User: A loop tyrosine on my target, a DUF4176 domain-containing protein from Bacillaceae, lies against the sheet of a 91-residue minibinder.

Target: MLLKKNYLPVGSVVGLYNDSRRLLVIGRQMFSETNHVIRDYAAVDYPNGFTDPKEQLVLFNKQDIEVVYHYGYVDQKELQLDELLTEAEAGKKENKEQ

Starting binder: GEHEQFVLNKKDGFFYFAQHKDKNGKYQNAQFQIYDKEGNVTERKKVNPDYADEFAKEILKVIEEGEDTLTDEELVEELEKVIEKFKEHLQ

In silico complex, binder last:
Amino acid sequence: MLLKKNYLPVGSVVGLYNDSRRLLVIGRQMFSETNHVIRDYAAVDYPNGFTDPKEQLVLFNKQDIEVVYHYGYVDQKELQLDELLTEAEAGKKENKEQ
Amino acid sequence: GEHEQFVLNKKDGFFYFAQHKDKNGKYQNAQFQIYDKEGNVTERKKVNPDYADEFAKEILKVIEEGEDTLTDEELVEELEKVIEKFKEHLQ
Repeated sequence: MLLKKNYLPVGSVVGLYNDSRRLLVIGRQMFSETNHVIRDYAAVDYPNGFTDPKEQLVLFNKQDIEVVYHYGYVDQKELQLDELLTEAEAGKKENKEQ
Repeated sequence: GEHEQFVLNKKDGFFYFAQHKDKNGKYQNAQFQIYDKEGNVTERKKVNPDYADEFAKEILKVIEEGEDTLTDEELVEELEKVIEKFKEHLQ
């Protein structure tokens, strides 16, 4: 059975447009309290990771990604989570269209 | 750019294909991974950037033409042929 995977796995390292940083993806569908929206990805600086628990995450969307330097680990657990994330995304679109 | 990720079940595990298309429609990178039944990576290859566009488009063509007309085993065989064709360009 063929499945289309929607999100990059955690552990991926990406670069954003107009940004020289390399970012380590640690989360998906993250709520931004500052902007009151859900962003596709949450990341920290690569290779540092978290060095201060009070440090703010870098939040961005799929279209902000210029390059993927590394794709993270993908196993059946990651595929199952991607399906749940995809369902959550589709459910929001259905609610808006009523 | 656009990031495309496909997962295809095979007899003893699954394939994972990942490829990135820039805003001009050209694929800048492509790679694949093979997993066993337990989810362990047994092979991980990137395509030489000079061949990434050709590889990614052949993978996509196989998927688009075969997903509704081929069995999973037939689709795996066709994807394995693409991988074999590009074997000298894998890293």

How do they meet?

Model: That tyrosine is target Y71. The binder's first strand also pairs with the target's N-terminal strand. All structures and outcomes here are computed, so experiments might show something different.

User: What does F6Y do?

Model: Binder F6, in the first strand, rests on target L2 and K4. Predicted binding is about unchanged. Tyrosine keeps both contacts, suggesting room for its hydroxyl. The starting design remains the parent, which only an improved mutant replaces.

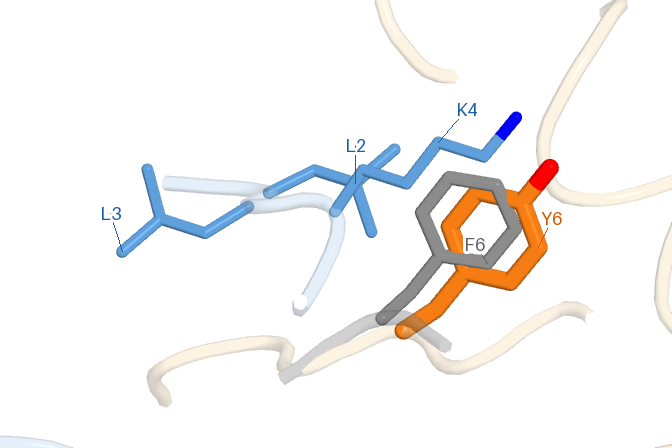
F6Y near target L2, L3 and K4, with the old side chain gray, the new one orange and the target blue. Each close-up shows one of several predicted models, with close polar atoms joined by dashes; a bond that most other predictions lack is treated as absent in the text.

User: And Y35L?

Model: Binder Y35, in the third strand, touches target V74 and hydrogen-bonds to its backbone. The substitution is computed to be roughly neutral. Leucine meets target D75, while binder G39 trades its bond to target Y73 for one to Q76, perhaps compensating.

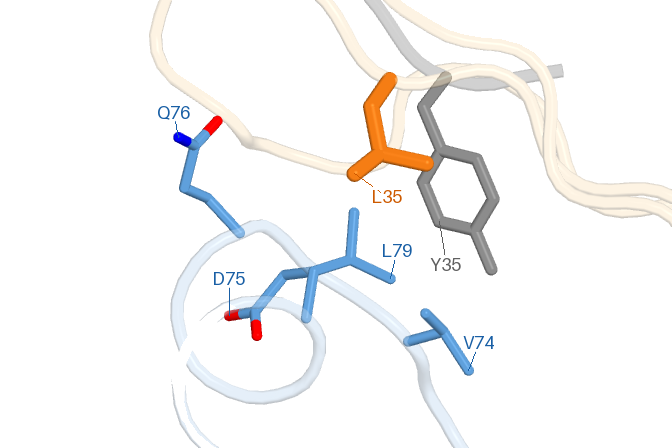
Y35L beside target V74, D75, Q76 and L79.

User: What about V7I?

Model: Binder V7 pairs backbones with target L3 and touches L79. The modelled interface holds level. Isoleucine preserves both interactions, as suits another branched, strand-friendly residue.

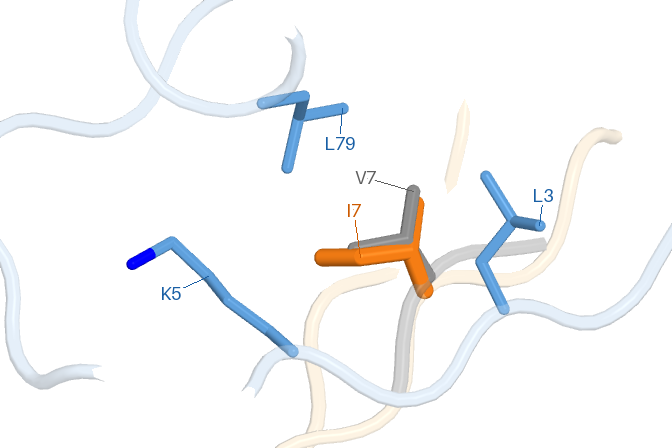
V7I with target L3, K5 and L79.

User: How does Q19F fare?

Model: Binder Q19, in the second strand, only grazes target Y71. This mutant is predicted to bind better and becomes the parent. Phenylalanine also just grazes Y71, so the benefit may be indirect: binder H3 gains contact with target L8, binder H20 with target E66, and binder Q33 bonds to Y71's backbone.

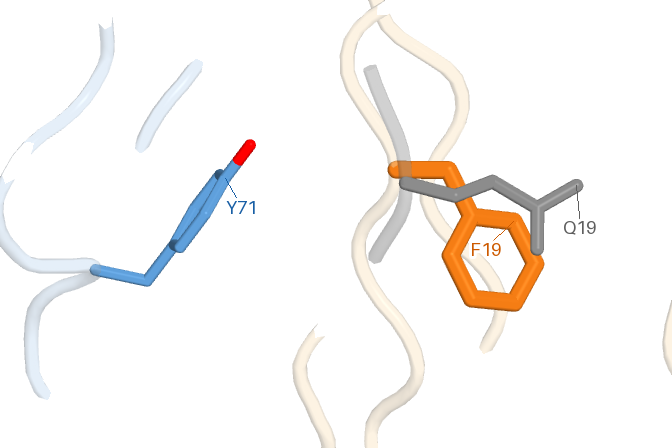
Q19F near target Y71.

User: And N9E?

Model: Binder N9, in the first strand, shares a backbone hydrogen bond with target M1. The substitution is computed to be unfavorable. That bond survives, but binder Q33 and R44 lose contacts with target Y71 and H70 respectively, hinting at a shifted fit.

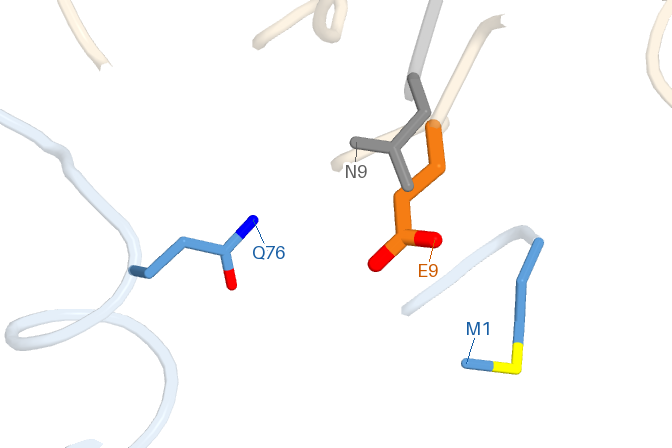
N9E with target M1 and Q76.

User: What happens with E2H/F19L?

Model: Binder E2, in the first strand, has no stable target contact, and F19 skims target Y71. The modelled interface improves, and both substitutions carry forward. Neither new residue holds a contact, and binder N9 loses its bond to target M1, so the contacts leave the gain unexplained.

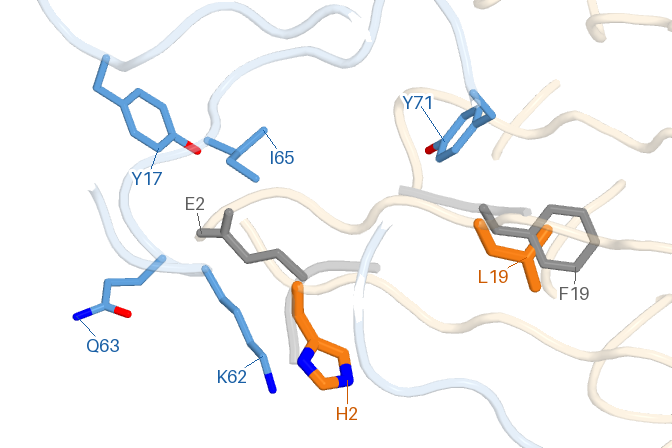
E2H/F19L with target Y17, K62, Q63, I65 and Y71.

User: And H20N?

Model: Binder H20, in the second strand, leans on target I65. The mutant is predicted to bind far worse. Asparagine merely brushes nearby residues, and binder H3 and Y16 lose target Y71. The larger histidine ring may help seat the sheet.

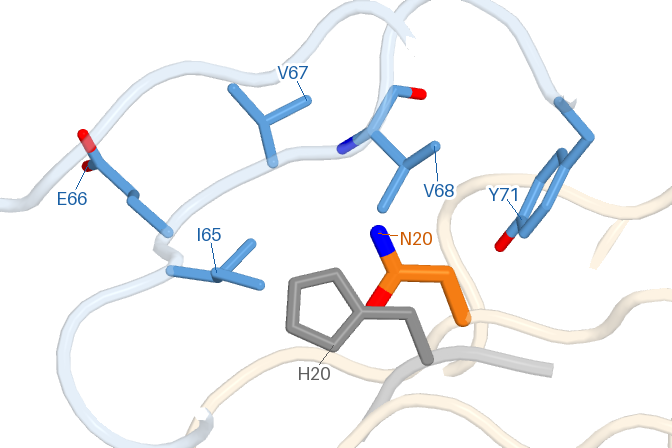
H20N among target I65, E66, V67, V68 and Y71.

User: What about L19F?

Model: Binder L19 makes no lasting target contact. Restoring phenylalanine is computed to be unfavorable. It grazes target Y71, while binder H3 loses its packing and hydrogen bond there. With binder H2 present, leucine is thus preferred, possibly through an indirect effect on H3.

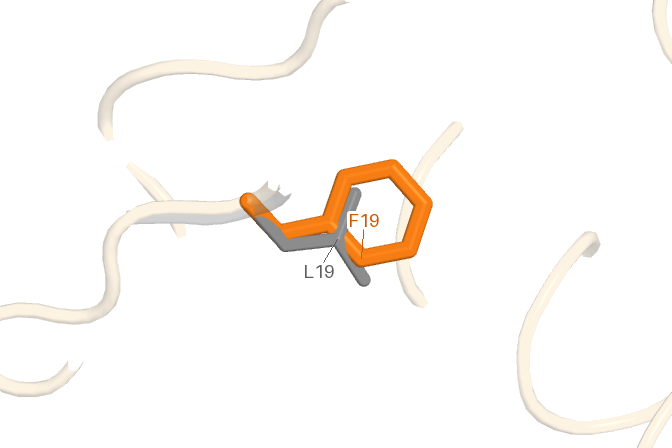
L19F, with no target residue close enough to draw.

User: What does Y16F/Y35F do?

Model: Binder Y16, in the second strand, contacts target Y71 and V74; binder Y35 lies against target Y73 and V74, bonding to the latter's backbone. The modelled interface deteriorates sharply. No reliable placement emerges, so new contacts cannot be read. At least one lost hydroxyl probably matters.

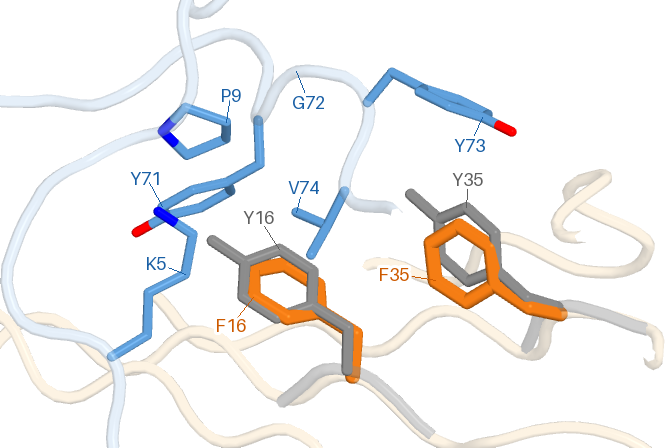
Y16F/Y35F laid onto the earlier design's pose, near target Y71, Y73 and V74.

User: And F6L/Q33M?

Model: Binder F6 covers target L2 and K4, while binder Q33, in the third strand, bonds to target Y71's backbone. This pair is predicted to bind much worse. Leucine retains only K4, and methionine, lacking glutamine's amide, finds no stable partner. Either loss could be responsible.

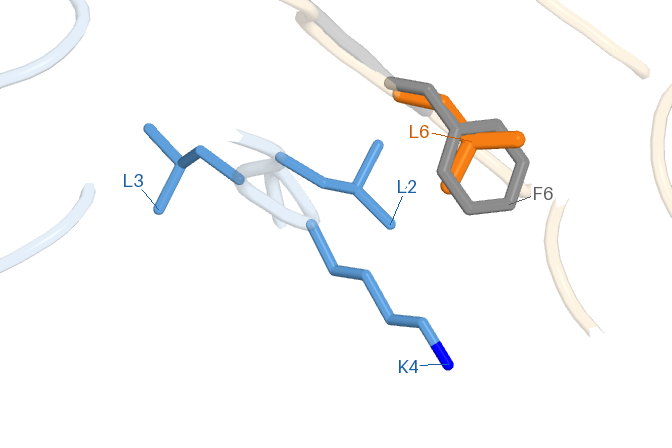
F6L beside target L2, L3 and K4.

User: How about K23L/Y35G?

Model: Binder K23 sits in a loop without a regular target contact; Y35 engages target Y73 and V74. The combination is computed to be strongly unfavorable. Leucine reaches target Y17, but glycine holds nothing. Removing the ring plausibly costs packing and strand stability, though the two effects are not separated.

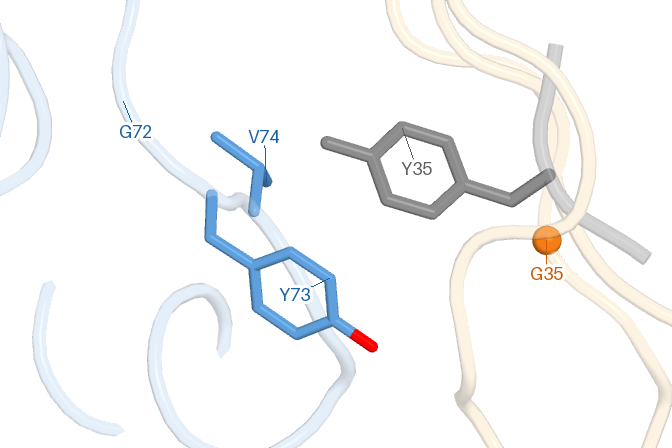
Y35G near target G72, Y73 and V74.

User: And K23V?

Model: This replaces the same unengaged binder lysine. Predicted binding stays about level, so the parent stands. Valine only brushes target Y17, apparently too lightly to matter.

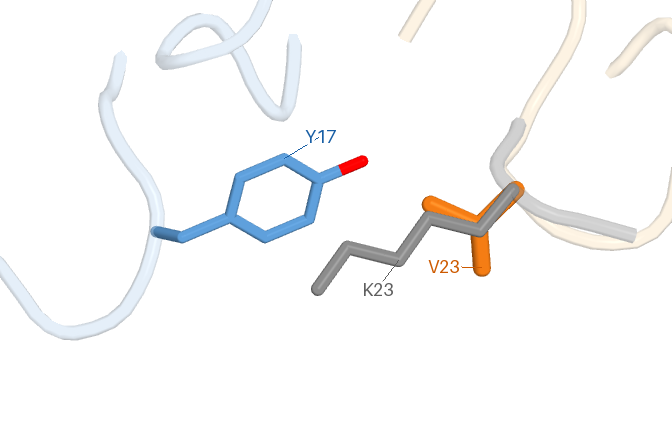
K23V near target Y17.

User: What comes of Q5E/E67M?

Model: Binder Q5, in the first strand, pairs with target K5, touches K5 and L8, and bonds to Y7's backbone. Binder E67, in the first helix, touches target L2. The modelled interface deteriorates greatly. Glutamate loses the Y7 bond, probably because it cannot donate a hydrogen as glutamine does, and methionine scarcely reaches L2. Both may contribute.

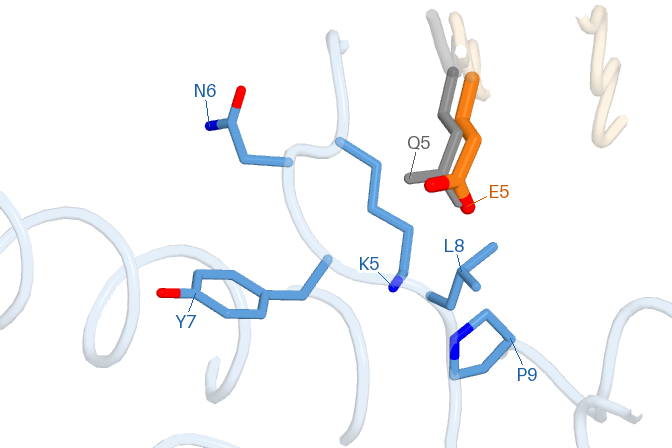
Q5E alongside target K5, Y7 and L8.

User: And F6L/F14L?

Model: Binder F6 sits on target L2 and K4, and binder F14, in the second strand, on target V74. The mutant is predicted to bind worse. Both leucines make only glancing contacts, suggesting they lack the rings' reach, although neither is tested alone.

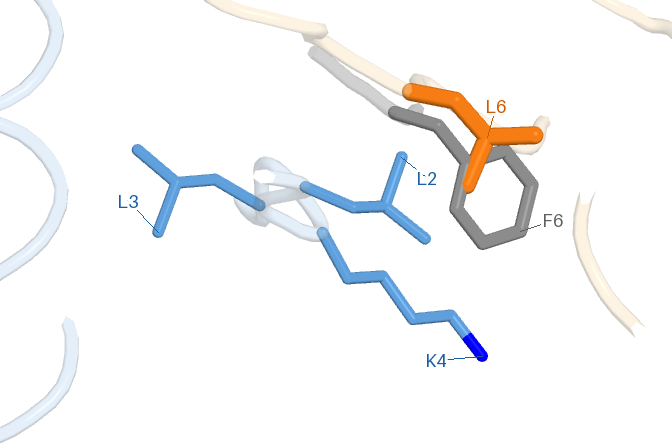
F6L with target L2, L3 and K4.

User: What about Y35F alone?

Model: Binder Y35 touches target Y73 and V74, its hydroxyl bonding to V74's backbone. The substitution is computed to be highly unfavorable. Phenylalanine lies against target V74 and D75 without that bond, and binder H3 and Y16 lose target Y71. In this parent, the hydroxyl seems to keep the sheet aligned.

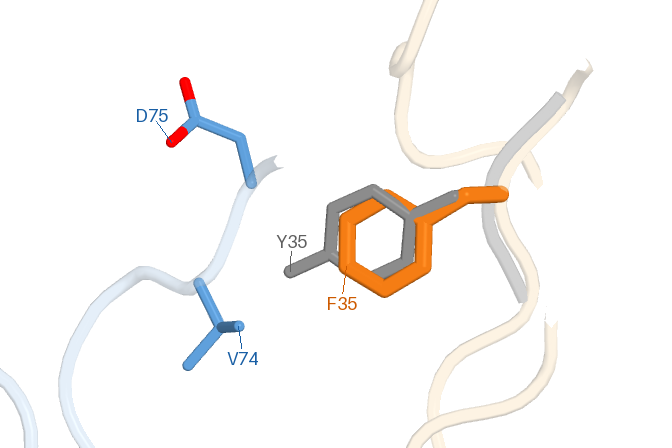
Y35F near target V74 and D75, with the old binder laid onto the new pose.

User: And G39I/V41H?

Model: Both binder loop residues meet target Y73, G39 through a backbone hydrogen bond and V41 through packing. This mutant is predicted to bind far worse. Neither replacement keeps a contact. Added bulk at either position may distort the loop.

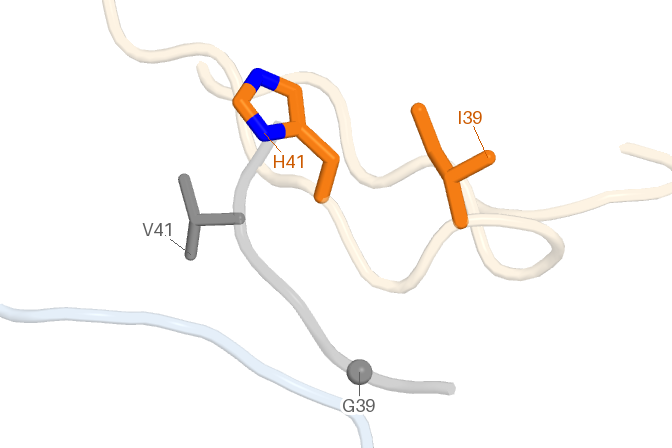
G39I/V41H, with the old binder laid onto the new pose and no target residue near enough to draw.

User: What does F14W do?

Model: Binder F14 rests against target V74. The modelled interface improves greatly, making this mutant the parent. Tryptophan lies against target D75 and hydrogen-bonds to V74's backbone; its ring NH, a donor phenylalanine lacks, likely explains the gain. Binder N9 also regains target M1, and binder Q33 shifts its bond from target Y71 to G72.

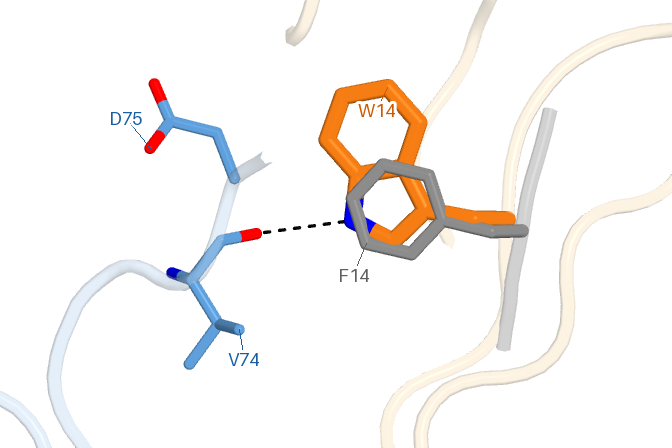
F14W beside target V74 and D75.

User: And Y35L in this parent?

Model: Binder Y35 still contacts target Y73 and V74 and bonds to V74. The substitution is now computed to be strongly unfavorable. Leucine only skims target V74 and D75, and binder H3 loses target Y71. The starting design tolerates the same change, so the need for tyrosine appears to depend on the surrounding sequence.

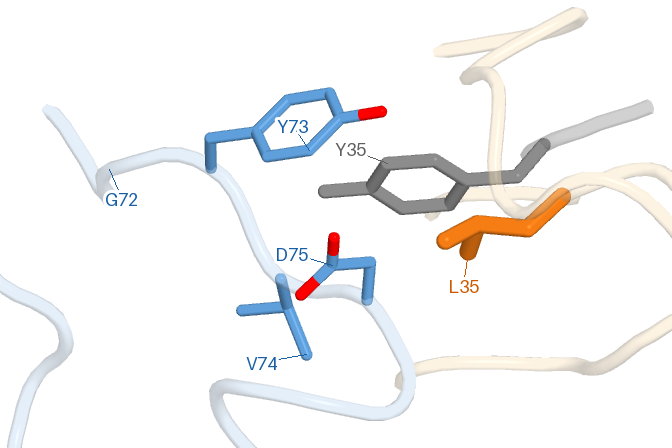
Y35L with target G72, Y73, V74 and D75.

User: How about V41P?

Model: Binder V41 leans on target Y73. The modelled interface deteriorates severely. Proline loses that contact, perhaps because its constrained backbone reshapes the loop.

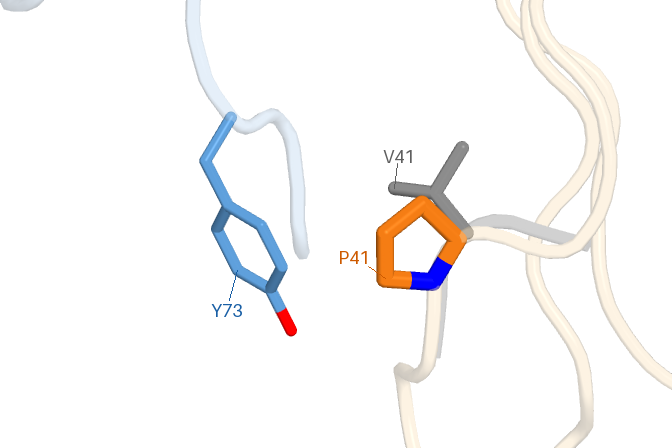
V41P near target Y73.

User: Which design comes out best?

Model: The one carrying E2H/F14W/Q19L, which has a confidently modelled interface and is predicted to bind far better than the start.

Its sequence: GHHEQFVLNKKDGWFYFALHKDKNGKYQNAQFQIYDKEGNVTERKKVNPDYADEFAKEILKVIEEGEDTLTDEELVEELEKVIEKFKEHLQ

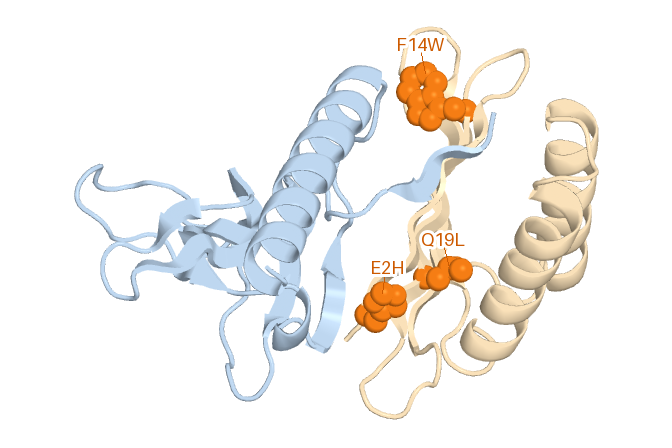
The final complex, with the target pale blue, the binder pale orange and side chains differing from the start as orange spheres.

User: What does this target want from a binder?

Model: The predictions favor a strand paired with the target's N-terminus, with an amide at binder position 5 and an aromatic ring at 6, though the evidence against alternatives comes from double mutants. Along the target's Y71 to D75 loop, they favor rings that also donate hydrogen bonds: binder W14 and Y35 both reach target V74's backbone. Binder H20 suits target I65, binder G39 and V41 suit target Y73, and binder L19 seems to help indirectly.

They argue against glutamate at binder position 9, asparagine at 20, proline at 41 and, in the improved designs, replacing Y35. Many unfavorable mutants also separate binder H3 from target Y71, so that contact looks worth preserving.